# Mutations in a minibinder against a PepSY-like domain protein

The target was a beta-lactamase-inhibitor-like PepSY-like domain-containing protein from Bacteroidota.

Target sequence: MAAILISGACTRANGQNRTKEAPEKVAIYLRSIEIKKEKHLLMFDSNGNFATDSLKTIIRAGGSVFWELDPSSGIKKIERIYPSRARKIFTEDAKKQVFGKGFKLKVPDNIPENTEEEYIIEYIDQDNLNVKIDPYIRIED

Starting binder sequence: MSVTLSEEDGKLYATLVKDGKVTRVKLTEDQFEILKVLAKEYYDDGDEFAGRYILAMVKNIASKQKQ

This is the structural model for those sequences.
């Protein structure tokens, strides 16, 4: 029960970057890693943020979010990237790009500042396991 | 680029050397474990992407430890 306030703590990690405008384009790089015999999704974004499993990525309304796999990611493919509950920022699922293994979401222009949405990355790892991870997107100016 | 992980007096550190600059950061246990995995991939497998992630991670941590 006491763990409910985690979301507030994540925003402090990027306080220095808040003095700059939120980006119009952000890439999120995914890597499957094993820590203490448990598999996790290591996530980095092009704004310099990182996390295991719970990355919060900042983007401007009207911007584009990309999810990418490097050749050593340990991820065979991304199955689907979609909102956990309601469609606030994800008015539709992210779309697989025509070439490569990446996905893209075009964020609508009219999403209010400070809107935050939990979403799901569903992927197949190198052991053919279907894995679901619930990170976050947040709209800022 | 090189990265060294160390423990001193129960505290965990990463020391990154790139382009003649030395960056040393204090790590949480979770950060240490992540960097240990990435460093192994970087050094043992020659994984250039692991190297990019190490650099990004150390830079992020260093920026939060500034005043």
């Amino acid at each position: 029960m006491a763990a409910i306030l985690i979301s507030g703590a994540c925003t402090r990690a990027n306080g220095q970057n808040r003095t700059k405008e939120a980006p119009e384009k952000v890439a999120i790089y995914l890597r499957s890693i094993e820590i203490k015999k448990e598999k996790h999704l290591l996530m980095f974004d092009s704004n310099g943020n990182f996390a295991t499993d719970s990355l919060k990525t900042i983007i401007r309304a009207g911007g584009s979010v990309f999810w990418e796999l490097d050749p050593s990611s340990g991820i065979k493919k991304i199955e689907r990237i979609y909102p956990s509950r309601a469609r606030k920022i994800f008015t539709e699922d992210a779309k697989k790009q025509v070439f490569g293994k990446g996905f893209k979401l075009k964020v609508p222009d009219n999403i209010p500042e400070n809107t935050e949405e939990e979403y799901i990355i569903e992927y197949i790892d190198q052991d053919n396991l279907n894995v679901k991870i619930d990170p976050y997107i947040r709209i800022e100016d | 680029m090189s990265v060294t992980l160390s423990e001193e007096d129960g505290k965990l550190y990463a020391t990154l050397v790139k382009d003649g600059k030395v960056t040393r950061v204090k790590l949480t246990e979770d950060q240490f474990e992540i960097l240990k995995v990435l460093a192994k991939e970087y050094y043992d497998d020659g994984d250039e992407f692991a190297g990019r992630y190490i650099l990004a991670m150390v830079k992020n941590i260093a920026s939060k430890q500034k005043q």

All structures and binding effects described here were computed rather than measured.

## Trial 1: E29P+V37T

In binder helix 1, E29 formed a salt bridge with target K36, and V37 lay against target I33. In the E29P+V37T variant, the predicted interaction was greatly weakened, so the starting design remained the parent. P29 made no lasting contact, and T37 only grazed target I33 and E34. Proline may have strained the helix, and threonine offered a less hydrophobic surface.

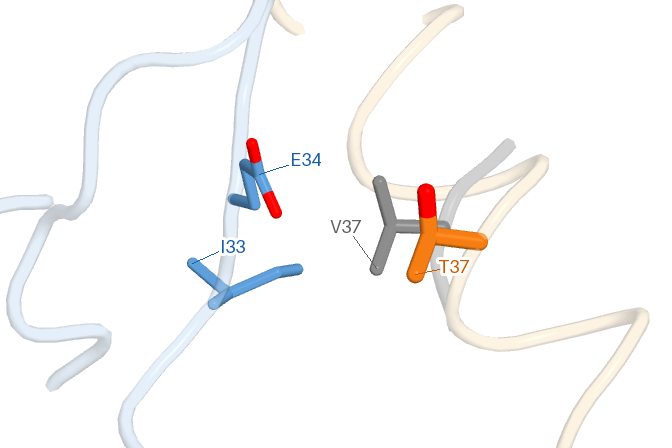
V37T near target I33 and E34, with the old side chain gray, the new one orange and target residues blue. In every panel, a dashed line is a polar contact in that particular model; the discussion ignores those that don't recur across predictions.

## Trial 2: E41N+A50V

Binder E41 (helix 1) formed a salt bridge with target R31, which A50 (helix 2) brushed. Introducing E41N+A50V sharply decreased the computed affinity. The binder docked differently, with N41 grazing target I33 and V50 grazing target R31 and L42. Asparagine may have been too short to engage the arginine, or valine too bulky beside it.

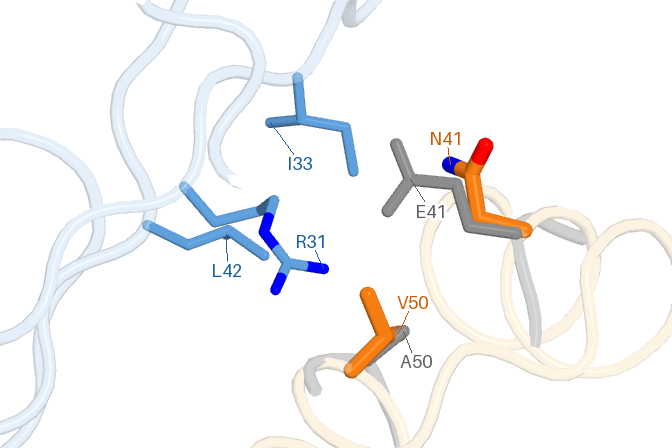
E41N+A50V near target R31, I33 and L42, with the parent overlaid on the new pose.

## Trial 3: E41Q+N60Y

Binder E41 paired with target R31, while N60 (helix 2) touched target F50 and hydrogen-bonded to the G48 backbone. Swapped into the parent, E41Q+N60Y boosted predicted binding, and the variant became the new parent. Q41 hydrogen-bonded to target R31, and Y60 rested on target N49 and F50. Binder Y53 traded its hydrogen bond with target D70 for one with the L30 backbone. Glutamine probably kept the reach of glutamate, while the tyrosine ring may have buried more surface.

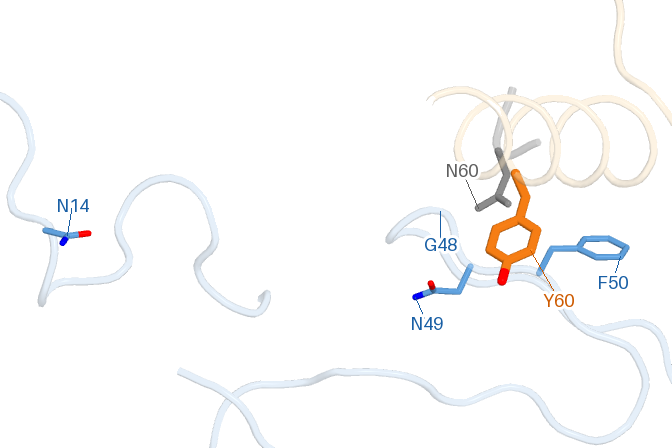
N60Y beside target G48, N49 and F50.

## Trial 4: A50L+Y60F

Binder A50 lightly touched target R31, and Y60 covered target N49 and F50. The A50L+Y60F variant was predicted to bind far less avidly than the parent. L50 pressed against target R31, which lost its hydrogen bond to binder Q41, and F60 moved onto target G48 and N49. Leucine may have crowded the arginine, although its effect was not isolated.

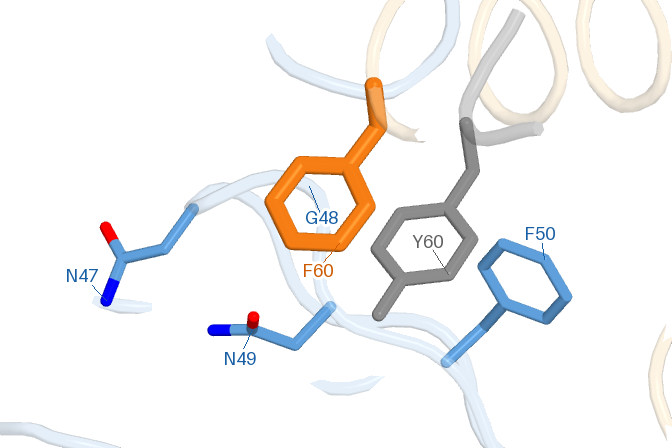
Y60F beside target N47, G48, N49 and F50.

## Trial 5: L38F+F49V

Binder L38 (helix 1) contacted target L42, and F49 (helix 2) lay on the target loop residues D70 and P71. Carrying L38F+F49V, the design was expected to bind much more weakly than the parent. F38 kept the same partner, but V49 left the loop for target R31, and binder Y53 lost target L30 and R31. Valine was plausibly too short to reach the loop.

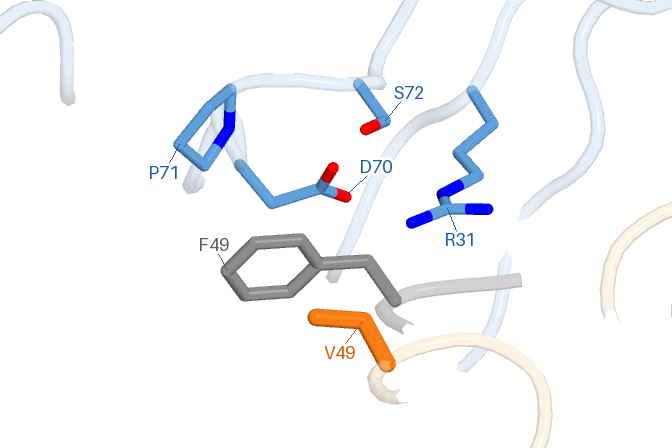
F49V with target R31, D70, P71 and S72.

## Trial 6: F49M+Y53F

Binder F49 touched target D70 and P71. A helical turn away, Y53 sat among the target strand residues Y29, L30, R31, L42 and F44, hydrogen-bonding to the L30 backbone. According to the model, F49M+Y53F had little effect on binding, and the parent was kept. In a shifted pose, M49 reached target Y29, F44 and D70, while F53 kept the tyrosine's neighbours and added target M43. The new packing may have offset the lost hydrogen bond.

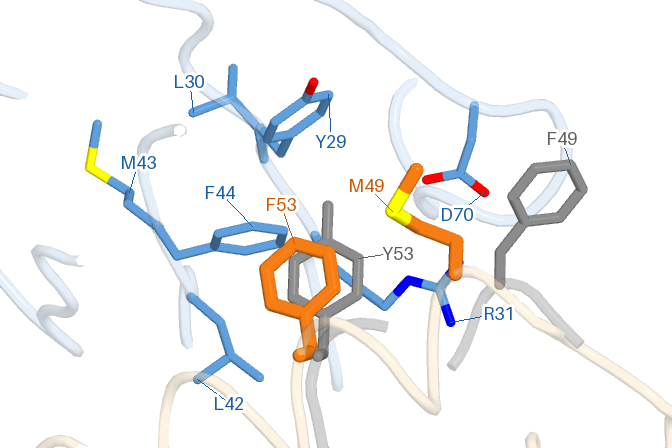
F49M+Y53F among target Y29, L30, R31, L42, M43, F44 and D70.

## Trial 7: Q41I+D47S

Binder Q41 hydrogen-bonded to target R31. D47, in the loop between the binder helices, formed a salt bridge with that arginine and a hydrogen bond with target S72. In the Q41I+D47S variant, the modelled interaction was severely weakened. The binder moved, I41 merely leaned on target R31, and S47 scarcely reached target R31 and D70. The arginine's loss of both polar partners was a likely cause.

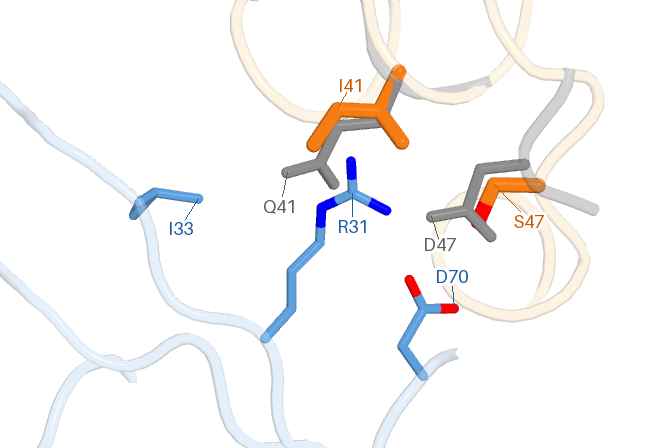
Q41I+D47S near target R31, I33 and D70, with the parent overlaid on the new pose.

## Trial 8: Y53K+M57L

Binder Y53 lay across the target strands, and M57 (helix 2) contacted target F50. Introducing Y53K+M57L greatly decreased the predicted affinity. The pose shifted, although L57 still met target F50. K53 touched target F44 and formed a salt bridge with target D70, but also lay near the positive charge of target R31. Repulsion and the missing ring probably outweighed the new ion pair.

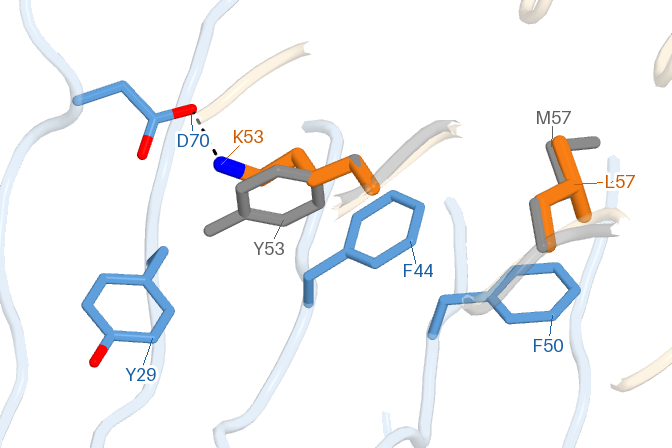
Y53K+M57L near target Y29, F44, F50 and D70, with the parent overlaid on the new pose.

## Trial 9: F49I+Y53F

Binder F49 rested on target D70 and P71, and Y53 hydrogen-bonded to the target L30 backbone. Placed in the parent, F49I+Y53F impaired computed binding. In the shifted pose, F53 had the same neighbours as in trial 6, whereas I49 touched only target D70. The two variants differed only at position 49, suggesting that β-branched isoleucine fitted this surface less well than the longer, flexible methionine.

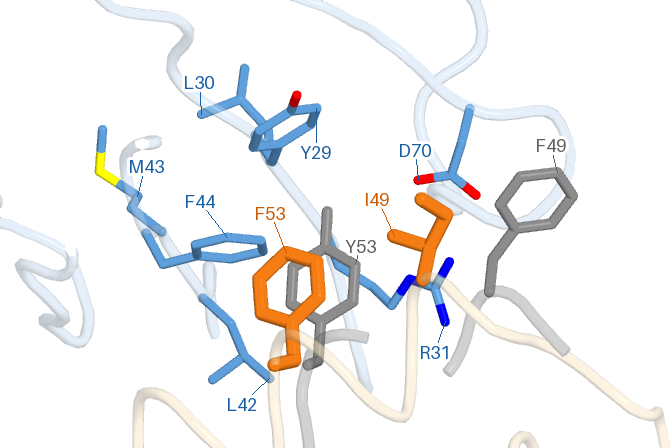
F49I+Y53F among target Y29, L30, R31, L42, M43, F44 and D70.

## Trial 10: A50Y+R52A

In binder helix 2, A50 made glancing contact with target R31, as did R52 with target Y29 and F44. The A50Y+R52A variant was predicted to bind much less avidly than the parent. Y50 met target L42, and A52 met target F44. As the binder shifted, Q41 lost its hydrogen bond to target R31 and F49 left target D70. Bulk at position 50 again seemed to displace neighbouring contacts.

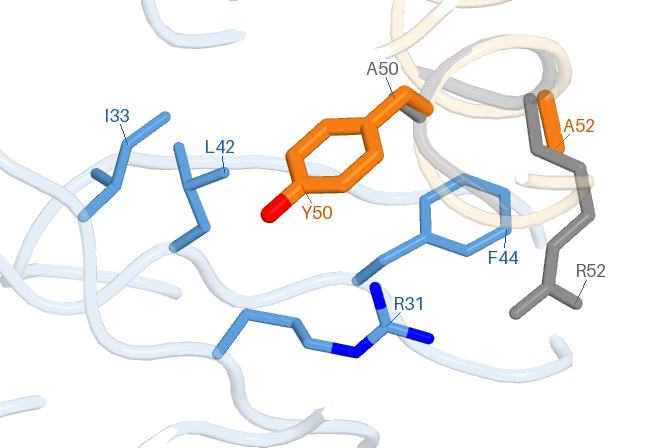
A50Y+R52A near target R31, I33, L42 and F44, with the parent overlaid on the new pose.

## Trial 11: L38F+Y53F

Binder L38 and Y53 both touched target L42, and Y53 also reached target Y29, L30, R31 and F44. With L38F+Y53F, the design was modelled as a weaker binder than the parent. F38 spread over target R31, I33 and L42, while F53 slid to target L42, F44 and F50, and binder F49 lost the target loop. The larger side chain at position 38 may have pushed helix 2 out of place.

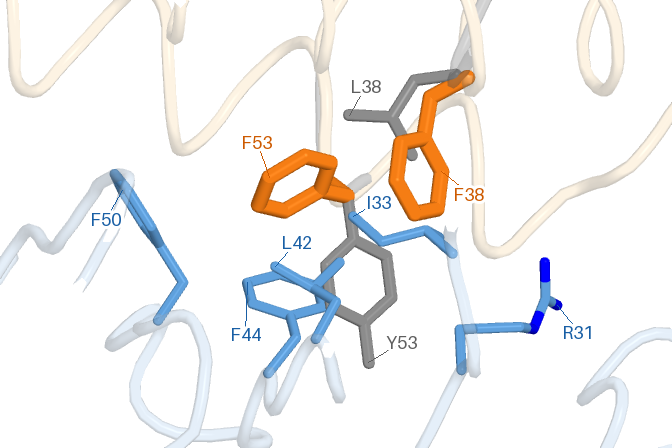
L38F+Y53F near target R31, I33, L42, F44 and F50, with the parent overlaid on the new pose.

## Trial 12: Y53F+K59R

Binder Y53 hydrogen-bonded to the target L30 backbone, whereas K59 (helix 2) had no stable target contact. According to the model, Y53F+K59R enhanced binding, and this variant became the parent. The pose shifted, with F53 retaining target Y29, L30, R31, L42 and F44, and R59 still lacking a partner. The ring, rather than its hydroxyl, appeared to be what this largely hydrophobic patch needed. The contacts did not explain the gain itself, which could not be assigned to either mutation.

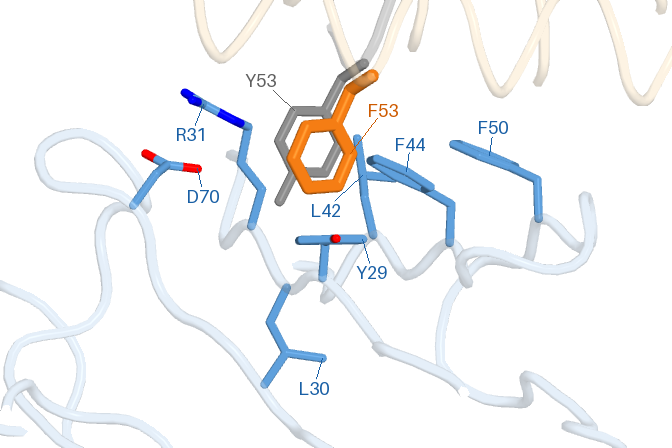
Y53F among target Y29, L30, R31, L42 and F44.

## Trial 13: I34L+F49L

Binder I34 (helix 1) nestled against target I33, I35 and L42, and F49 against target D70 and P71. In the I34L+F49L variant, the computed interaction was greatly weakened. The binder shifted, L34 lost target I33, and L49 left the loop for target Y29 and R31. Binder F53 lost both of those residues and target L30. Shape, and not hydrophobicity alone, apparently mattered at one or both positions.

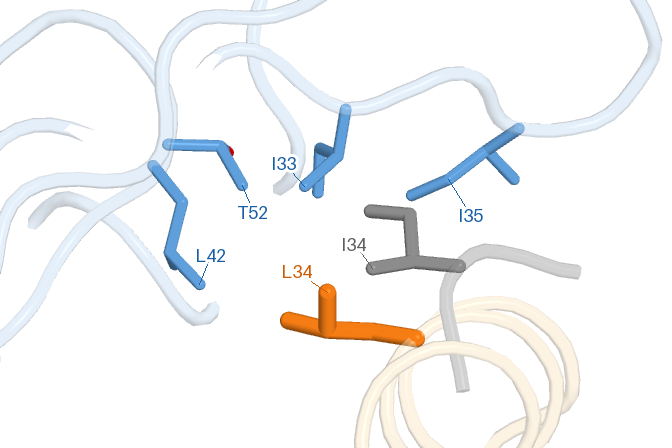
I34L beside target I33, I35, L42 and T52.

## Trial 14: F49Y+M57F

Binder F49 contacted target D70 and P71, and M57 contacted target F50. Introducing F49Y+M57F left the predicted affinity essentially unchanged, and the parent was retained. Both new rings kept the earlier partners despite a shift that also brought binder F53 and A56 against target F50. Each site seemed to have room for a somewhat larger side chain.

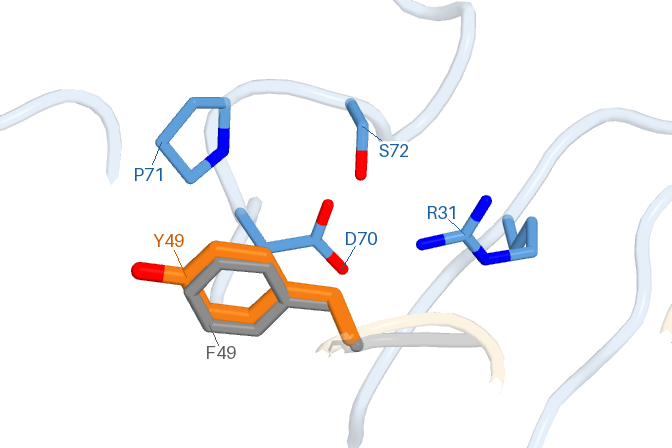
F49Y with target R31, D70, P71 and S72.

## Trial 15: A56L+Y60M

In binder helix 2, A56 faced target F44, and Y60 lay on target N49 and F50. Swapped into the parent, A56L+Y60M strongly impaired modelled binding. L56 still touched target F44, and M60 met target G48 and F50, but the binder moved, separating I34 from target I35 and F53 from target L30. Leucine may have wedged the helix away, or methionine may have substituted poorly for a flat ring.

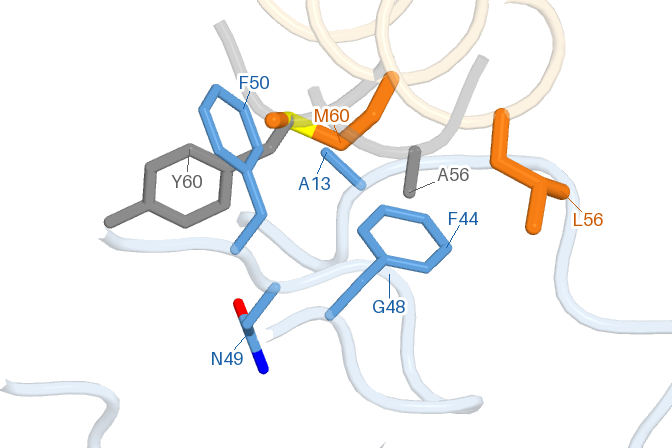
A56L+Y60M near target F44, G48, N49 and F50.

## Trial 16: R52Y+Y60F

Binder R52 rested on target Y29, and Y60 on target N49 and F50. The R52Y+Y60F variant was expected to bind about as well as the parent, which was kept. In a shifted pose, Y52 touched target M1 and F60 retained both partners. The hydroxyl at position 60 thus looked dispensable, hinting that A50L was the more damaging mutation in trial 4.

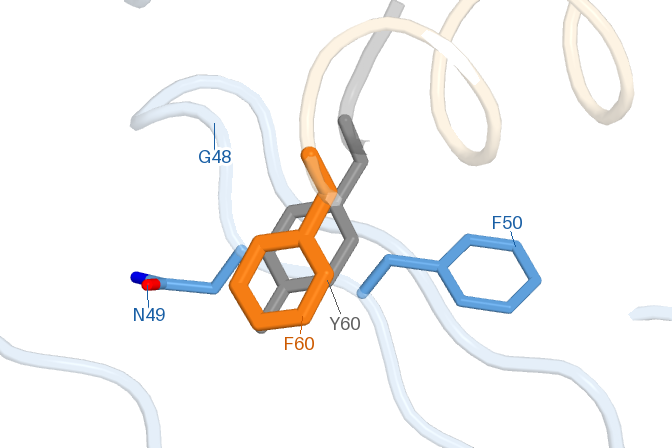
Y60F beside target G48, N49 and F50.

## Final design: E41Q+Y53F+K59R+N60Y

The best design combined the mutations of trials 3 and 12, and was predicted to bind far better than the starting design, with a confidently modelled interface.

Final binder sequence: MSVTLSEEDGKLYATLVKDGKVTRVKLTEDQFEILKVLAKQYYDDGDEFAGRFILAMVRYIASKQKQ

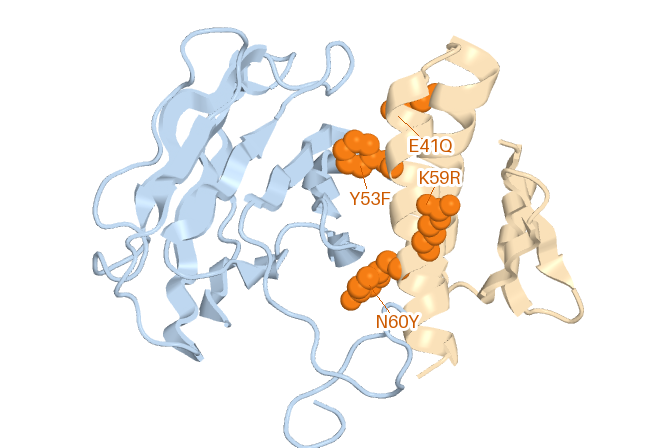
The final complex, with the target pale blue, the binder pale orange and side chains that differ from the start as orange spheres.

## What the predictions favored

The predictions favored a hydrophobic face laid across the target's strands, centred on an aromatic ring at binder position 53 against target Y29, L30, R31, L42 and F44. Flanking it were an aromatic residue at position 60, against target N49 and F50, and an aromatic residue or methionine at position 49, reaching target D70. Binder I34, V37 and L38 covered target I33, I35 and L42, and methionine or phenylalanine at position 57 met target F50. Target R31 was best served by polar partners, namely binder Q41 and D47.

The predictions disfavored variants with lysine at binder position 53, branched aliphatic residues at 49, phenylalanine at 38, or larger replacements for alanine at 50 and 56. Variants that stripped target R31 of its partners or put proline and threonine into helix 1 also fared poorly. Because mutations were made in pairs, most of these single-position preferences remained inferences.